The target is the DUF3850 domain-containing protein from Bacillus.

Target sequence: MIVHHLKILPEEFEAISKGAAEVTVSENIYKAKDVLCLHEWKGECTKRVIEVLVLDRRQSLTPGLIVLKIEKMKEGENNSDLFK

Starting minibinder sequence: SSEEADRIIRQFQRYFRSKGGDVYEIVLEVIRRNDFSEDNLASLIQSAVSYLRFAGEDARDIVRRLGRVMREAGVPEDVVRSVVRILEENLVNQ

Modelled complex:
């Protein structure tokens, strides 16, 4: 499992917050069971972040783009001190 | 186990975001405290690369410094070279 850090536009961030099940990316480095850490970007990082699990990937109808099927991850584990 | 490693990797990237601090020192400590297989180590290191690039660090410097971190943590040289090769291939293909 790899955690990838990506910038997304505010409208994409909002769609995913509301339950959108897909995100479009331009690189073929994302695999099922990887995690995307999606950082809202509006000319700069807004500090809003959504973590999603990659379930599957497919080629987009648009050449050069990849569509990732995603699922929002549950806010279950807040470990503020990893080194106790 | 693979599930334990995945949990550590998730917790680790959350720690980067919340605490700041020296990512390289944190990676060093995580490697020292855990018995990662080569595959799980590669996943941890690639996750660290993704964060460091997002944070704006130069890709070649990241690879060099993470290679040094793995050696300092006591990772066998053949494993370090294998992981570094993966990182370098990703840079060429991006």
């Amino acid at each position: 499992m790899i955690v990838h850090h990506l910038k997304i536009l505010p409208e994409e961030f909002e769609a995913i917050s509301k339950g959108a099940a897909e995100v479009t990316v331009s690189e073929n480095i994302y695999k099922a069971k990887d995690v995307l850490c999606l950082h809202e970007w509006k000319g700069e990082c807004t500090k809003r972040v959504i973590e999603v699990l990659v379930l599957d990937r497919r080629q987009s109808l648009t050449p050069g783009l990849i569509v990732l099927k995603i699922e929002k991850m549950k806010e279950g584990e807040n470990n503020s001190d990893l080194f106790k | 186990s693979s599930e334990e490693a995945d949990r550590i990797i998730r917790q680790f990237q959350r720690y980067f975001r919340s605490k700041g601090g020296d990512v390289y020192e944190i990676v060093l400590e995580v490697i020292r405290r855990n018995d990662f297989s080569e595959d799980n180590l590669a996943s941890l290191i690639q996750s660290a690369v993704s964060y460091l690039r997002f944070a704006g660090e130069d890709a070649r410097d990241i690879v060099r410094r993470l290679g040094r971190v793995m050696r300092e943590a006591g990772v066998p040289e053949d494993v370090v070279r294998s992981v570094v090769r993966i990182l370098e291939e990703n840079l060429v293909n991006q």

All structures and effects on binding described here are computed predictions, not measurements.

## Design 1: Q46F and S50N

Both substitutions fall in the binder's third helix, where Q46 rests against target I2 and S50 hydrogen-bonds to the backbone of target H5. The design is predicted to bind far more weakly than the start, which remains the current lead. The variant cannot be placed reliably on the target, so its contacts are unknown. Larger side chains may not fit where this helix meets the target's first strand.

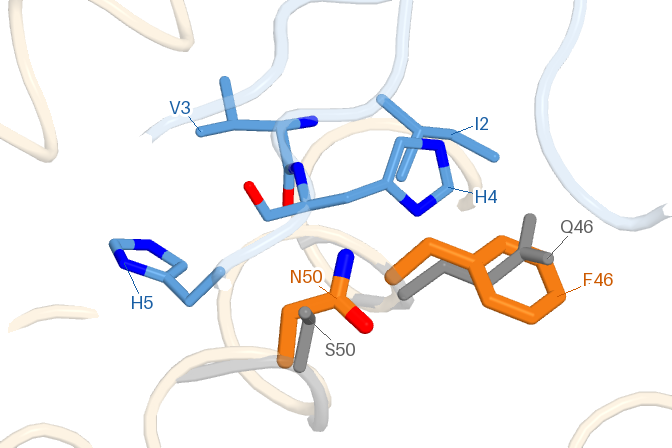
Q46F and S50N are overlaid on the earlier pose by target I2, V3, H4 and H5, with old side chains gray, new ones orange and target residues blue. Each close-up shows one of several predicted models, with close polar atoms joined by dashes; the text counts only contacts that most of the models share.

## Design 2: D6I and Q46I

Binder D6, in the first helix, lies against target M1, while binder Q46 meets target I2. With isoleucine at both positions, the modelled interface deteriorates sharply, and no dependable binding mode emerges. Isoleucine branches close to the backbone and may fit these helical sites poorly, though either substitution could be responsible.

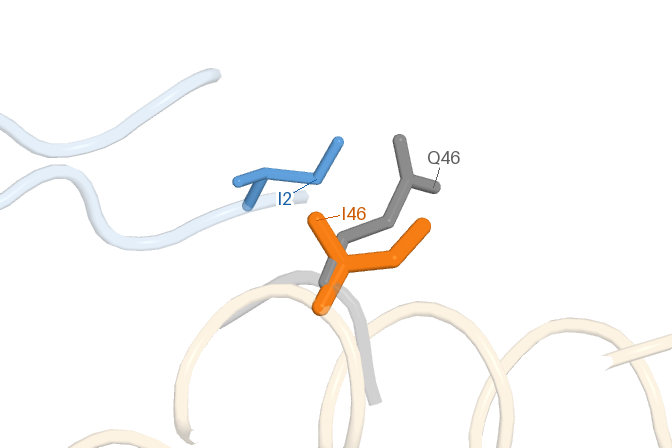
Binder substitution Q46I is shown beside target I2.

## Design 3: R33M and S50L

These substitutions remove side chains that hydrogen-bond to the target's backbone: R33, in the second helix, to F83, against which it also packs, and S50 to H5. The design scores far below the current lead, and its placement is uncertain. Leucine could crowd the strand and leave a backbone polar group unpaired, but its effect cannot be separated from that of R33M.

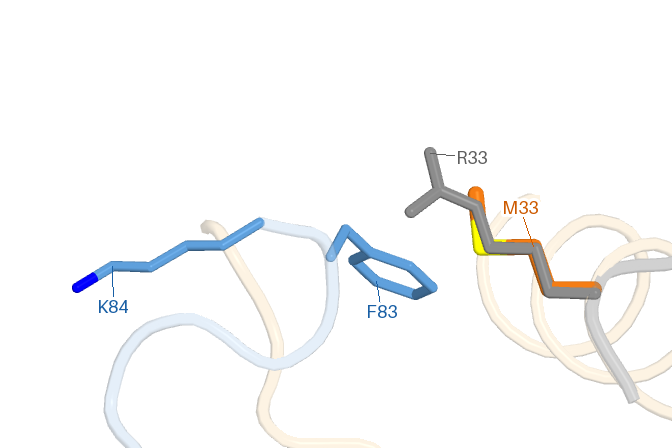
R33M is superimposed on the earlier pose near target F83 and K84.

## Design 4: V30K and S43P

Binder V30, in the second helix, contacts target F83, and binder S43, in the third, grazes target M1 and I2. This pair comes out far behind in the prediction, with no trustworthy arrangement of the chains. Both are plausible culprits: lysine brings charge to a nonpolar contact, and proline lacks the backbone NH used in helical hydrogen bonding.

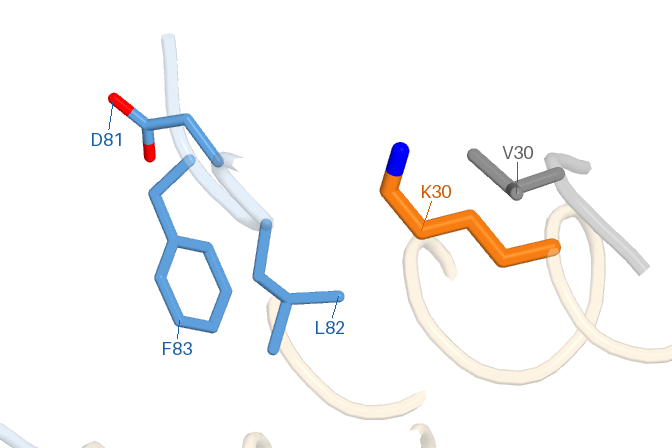
V30K appears with target D81, L82 and F83.

## Design 5: R14N and S43T

In the binder's first helix, R14 lies against target E51 and forms a salt bridge with it. Its replacement comes with an added methyl group at binder S43, near target M1 and I2. Predicted binding is much weaker, and the complex is poorly defined. Asparagine is short and neutral, so losing the salt bridge is a reasonable explanation, although threonine may contribute.

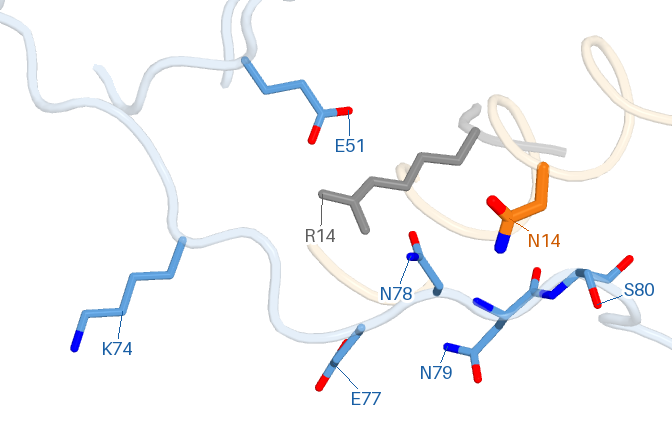
R14N is laid onto the earlier pose with target residues including E51, K74 and E77.

## Design 6: D6G and Y51N

Binder D6 touches target M1, and binder Y51, in the third helix, leans on target H5. The design falls far below the current lead, without a credible pose to inspect. Glycine tends to destabilize helices, and asparagine offers much less packing surface than tyrosine, so either could account for the loss.

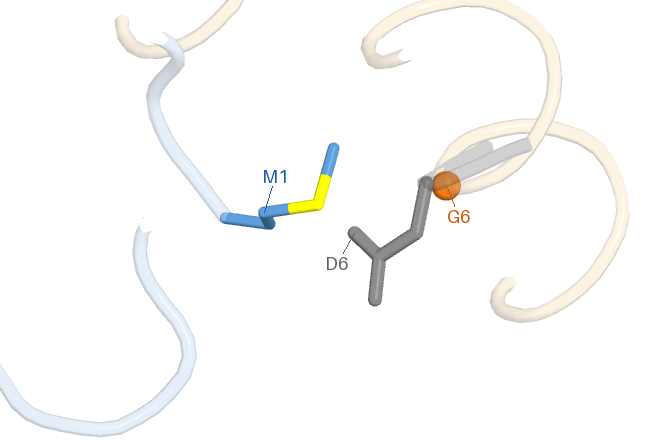
D6G is shown on the earlier pose next to target M1.

## Design 7: Y51Q

Here binder Y51, the ring against target H5, changes alone. The modelled interface deteriorates severely, leaving the binder's position unresolved. Both designs with an amide at this position fare badly, which suggests that the target histidine needs a broad aromatic neighbour.

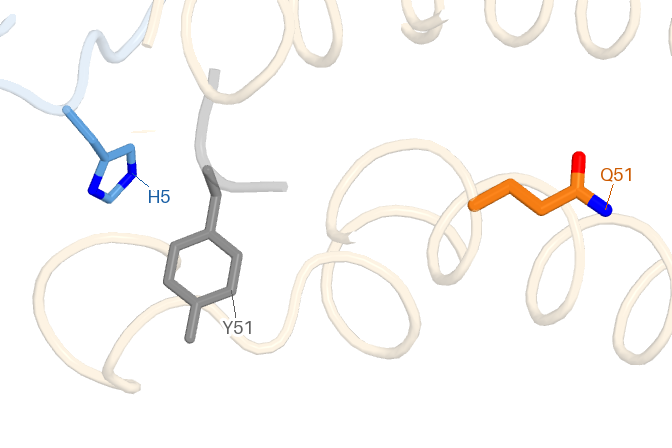
Y51Q is overlaid on the earlier pose beside target H5.

## Design 8: F54S

F54, in the binder's third helix, nestles among target H5, K7 and H39. With serine there, the binder is predicted to bind far more weakly and has no reliable docking position. Serine is probably too small to cover the histidine rings and the hydrocarbon stem of the lysine. The starting sequence is still the current lead.

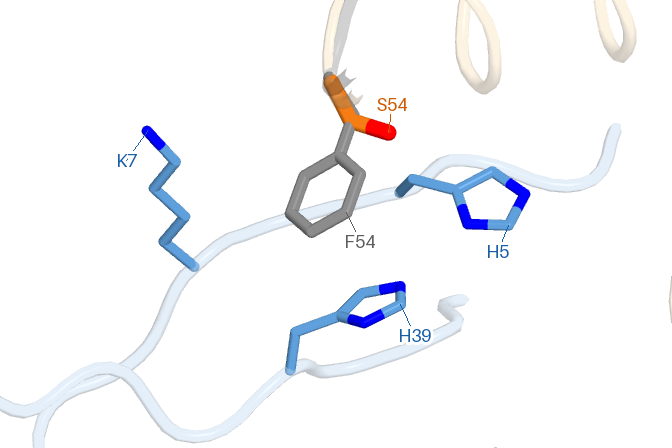
F54S is placed on the earlier pose among target H5, K7 and H39.

## Design 9: R10F

Binder R10, in the first helix, sits against target M1 and M73. The phenylalanine variant comes out ahead in the prediction and becomes the current lead. F10 contacts target V35, E51 and M73, and binder D6 gains a hydrogen bond to the backbone of target M1. A patch rich in valine and methionine probably suits a nonpolar side chain better than a charged one, despite the nearby glutamate.

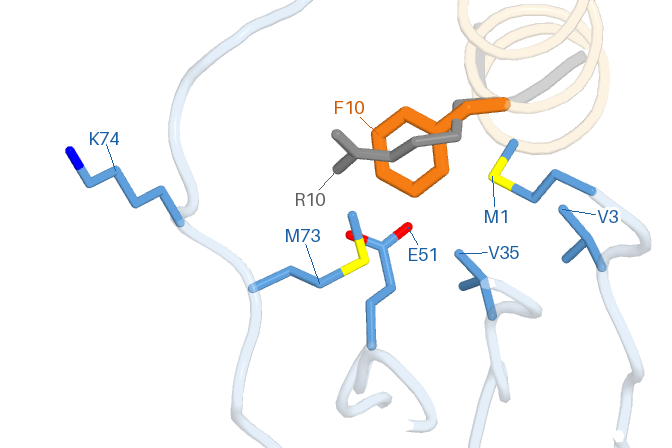
R10F is shown with target M1, V3, V35, E51, M73 and K74.

## Design 10: F10L and R17V

Leucine replaces the new ring against target V35, E51 and M73. Farther along the helix, valine replaces R17, which in the current lead touches target H5, C37 and V49 and forms a salt bridge with E51. The modelled interface improves, and both substitutions are carried forward.

Binder L10 only brushes its patch, while V17 settles against target H39. Neither the ring nor this salt bridge appears essential, but the sparser contacts do not explain the gain, and neither substitution can be credited alone.

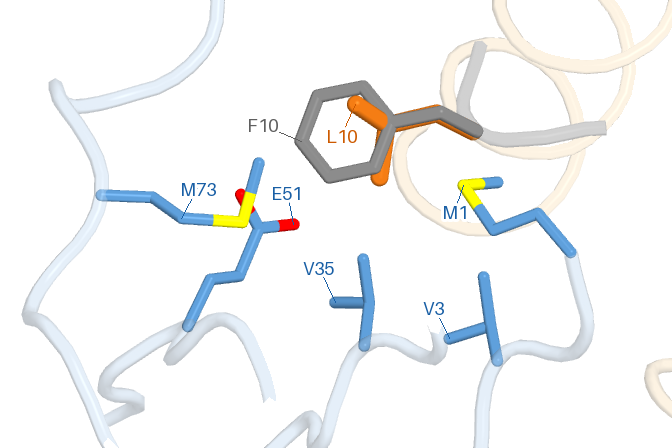
F10L appears among target M1, V3, V35, E51 and M73.

## Design 11: S1N and D6N

S1, at the binder's tip, has no lasting contact with the target, whereas D6 rests on target M1. The prediction is essentially unchanged, and the current lead stays. Binder N1 remains unengaged and N6 keeps the packing, so a negative charge at position 6 seems unnecessary.

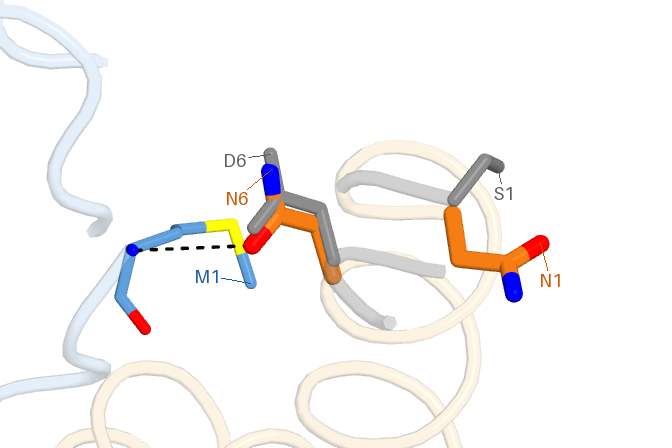
Binder substitutions D6N and S1N are shown with target M1.

## Design 12: F12L and S43D

Both original residues make only glancing contact: first-helix F12 with target L82, and third-helix S43 with target M1 and I2. The design is predicted to bind more tightly and takes over as the current lead.

Binder L12 now packs against target L82, while D43 lies against target M1 and I2 and hydrogen-bonds to the M1 backbone. Aspartate reaches farther than serine and may help secure the start of the target chain, although the gain could come from either site.

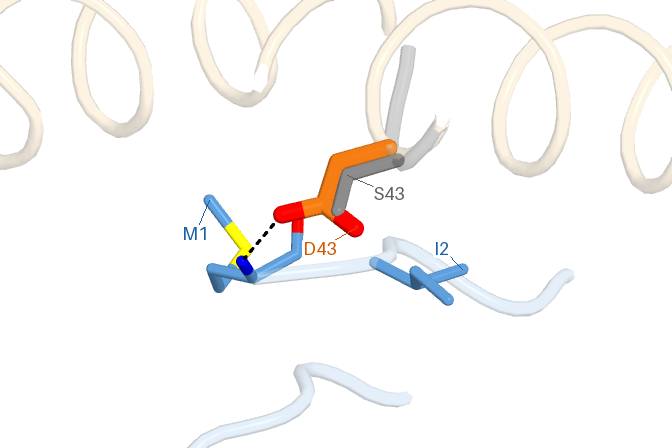
S43D is shown beside target M1 and I2.

## Design 13: L10Y and D43N

Binder L10 lightly touches target M1, V3, V35, E51 and M73, and binder D43 holds the M1 backbone. This design scores below the current lead and is set aside.

Y10 hydrogen-bonds to target E51 and packs against E51 and M73. N43 keeps its packing but loses the backbone bond, and binder R33 loses its bond to target F83. The new hydrogen bond may not repay those losses, or the cost of bringing a hydroxyl into a largely nonpolar patch.

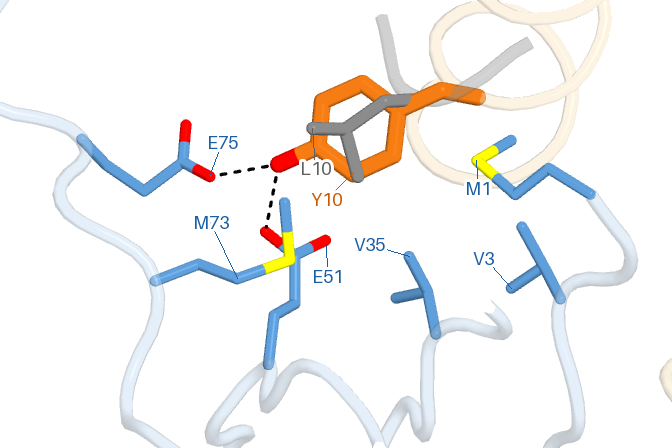
L10Y appears with target M1, V3, V35, E51, M73 and E75.

## Design 14: R14Y and Y15E

Binder R14 pairs with target E51 and touches G76, while its neighbour Y15 lies against target L82 and F83. The modelled interface deteriorates, so neither substitution is kept.

Y14 meets target N78 instead, and E15 has no stable partner. Binder L10 packs more firmly against target M1 and V35, but this apparently cannot offset giving up both a salt bridge and hydrophobic contact.

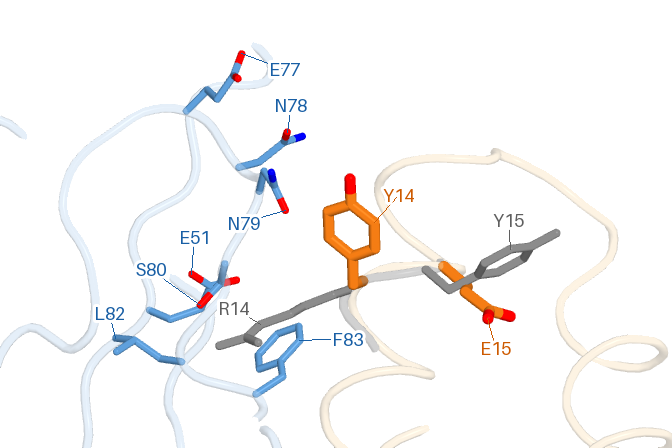
R14Y and Y15E are shown with target residues including E51, N78, L82 and F83.

## Design 15: Q11Y

Q11, in the binder's first helix, skims target E77, N79 and L82. The variant comes out roughly level in the prediction and is not adopted. Y11 rests on target N79, but a ring against this small polar residue seems to add little.

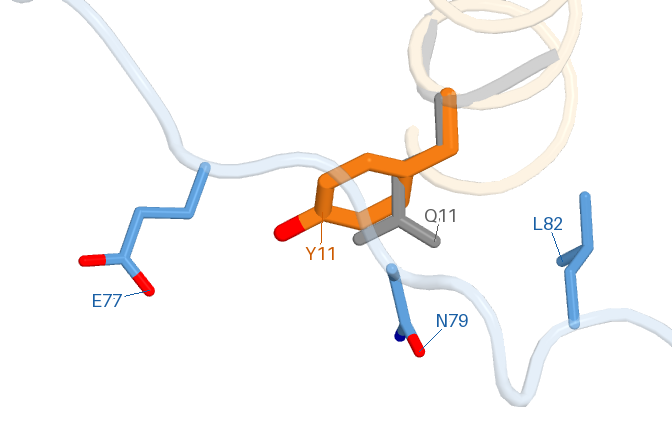
Q11Y appears near target E77, N79 and L82.

## Design 16: Q13E and I26M

First-helix Q13 contacts target V3 and hydrogen-bonds to H5, while second-helix I26 touches target F83. Predicted binding is about the same, leaving the current lead in place.

Both new residues preserve these contacts, glutamate probably because it shares glutamine's shape and can also accept a hydrogen bond. Binder R33 loses its bond to the target F83 backbone without evident cost, suggesting that it contributes little.

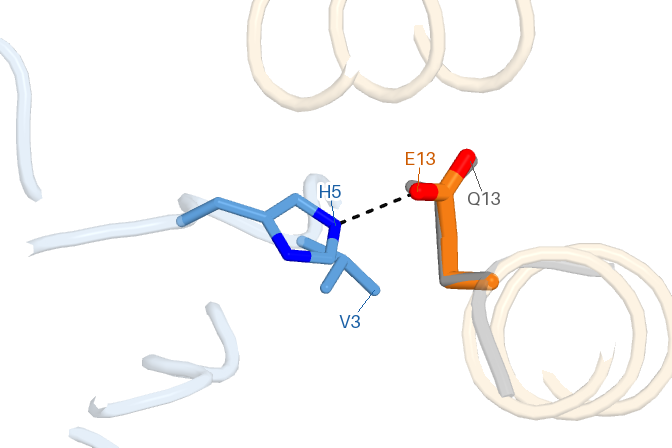
Q13E is shown with target V3 and H5.

## Design 17: R33K and L91Y

Binder R33 lies against target F83 and bonds to its backbone, whereas L91, in the fifth helix, has no persistent target contact. The design scores above the current lead and replaces it.

K33 lets go of the target, and binder L12 and I26 lose their packing against target L82 and F83, respectively. Elsewhere, binder Y91 and N90 now meet target I29, and binder R53 forms a salt bridge with target E27. Engaging this loop may be worth more than holding the target's tail, though neither substitution is tested alone.

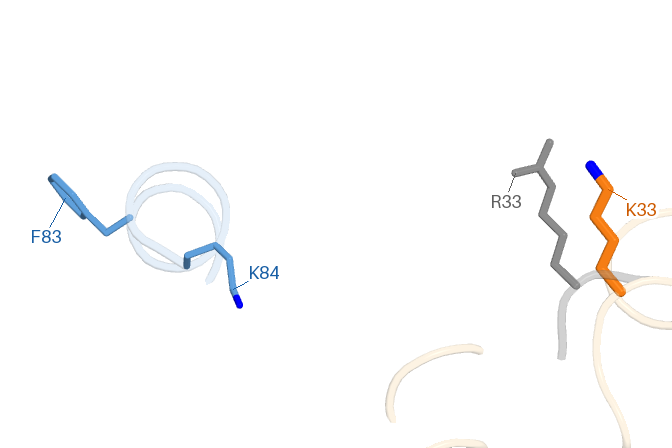
R33K is shown with target F83 and K84.

## Design 18: R14M and V17L

Binder R14 supplies the salt bridge to target E51, and V17 sits against target H39. The variant is predicted to bind more weakly and is dropped. M14 only grazes target C37 and E51, while L17 reaches target H5 as well as H39. The lost charge pair is a likely cause: every design replacing R14 falls behind, although each carries another substitution.

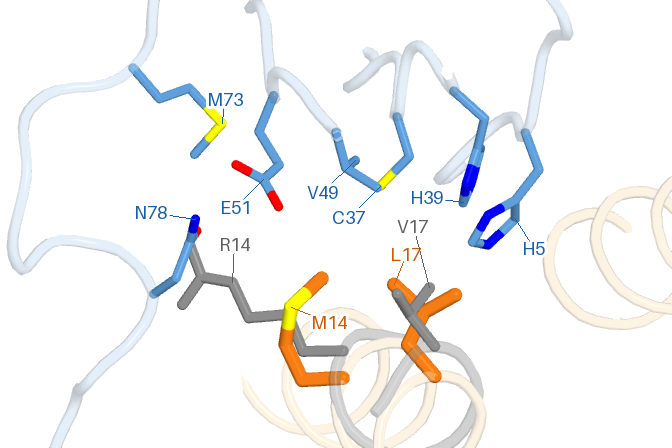
R14M and V17L appear with target residues including H5, C37, H39 and E51.

## The best design and what the target favors

Design 17 ranks highest overall, far ahead of the start in the prediction. It carries R10L, F12L, R17V, R33K, S43D and L91Y, and its interface is modelled with confidence.

Final sequence: SSEEADRIILQLQRYFVSKGGDVYEIVLEVIRKNDFSEDNLADLIQSAVSYLRFAGEDARDIVRRLGRVMREAGVPEDVVRSVVRILEENYVNQ

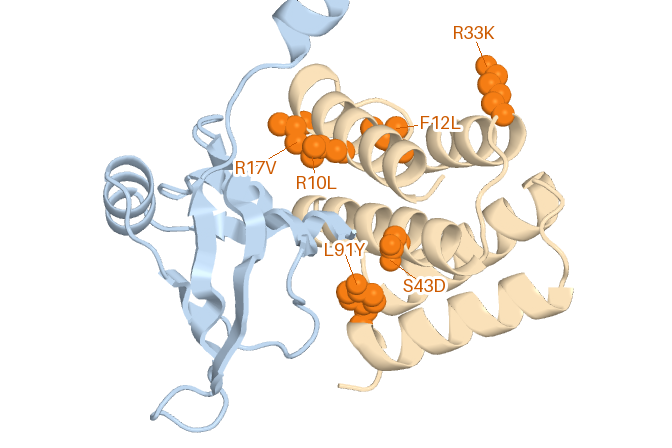
The whole final complex shows the target in pale blue and the binder in pale orange, with side chains that differ from the start as orange spheres.

The predictions favor a binder whose third helix follows the target from M1 to K7. The clearest evidence supports aromatic side chains at binder positions 51 and 54, against target H5 and, for 54, also K7, H39 and W41. Short polar residues suit positions 43, 47 and 50, where aspartate and serines bond to the target's backbone, with Q46 packing alongside. That evidence is less direct, since S47 is never varied and the others change only in pairs.

On the binder's first helix, the predictions favor arginine at 14 opposite target E51, nonpolar residues at 10 and 17 (leucine and valine in the best combination), and glutamine or glutamate at 13 to bond with target H5. Binder I9 and either aspartate or asparagine at 6 cover target M1. Contact with target E27 and I29, through binder R53, N90, Y91 and Q94, accompanies the best result, while the hold of binder position 33 on target F83 appears dispensable.

Above all, the predictions argue against smaller polar residues at binder positions 51 and 54. With less certainty, they also discourage removing the charge at 14, enlarging 50, making 46 hydrophobic, or putting proline or glycine into the contacting helices.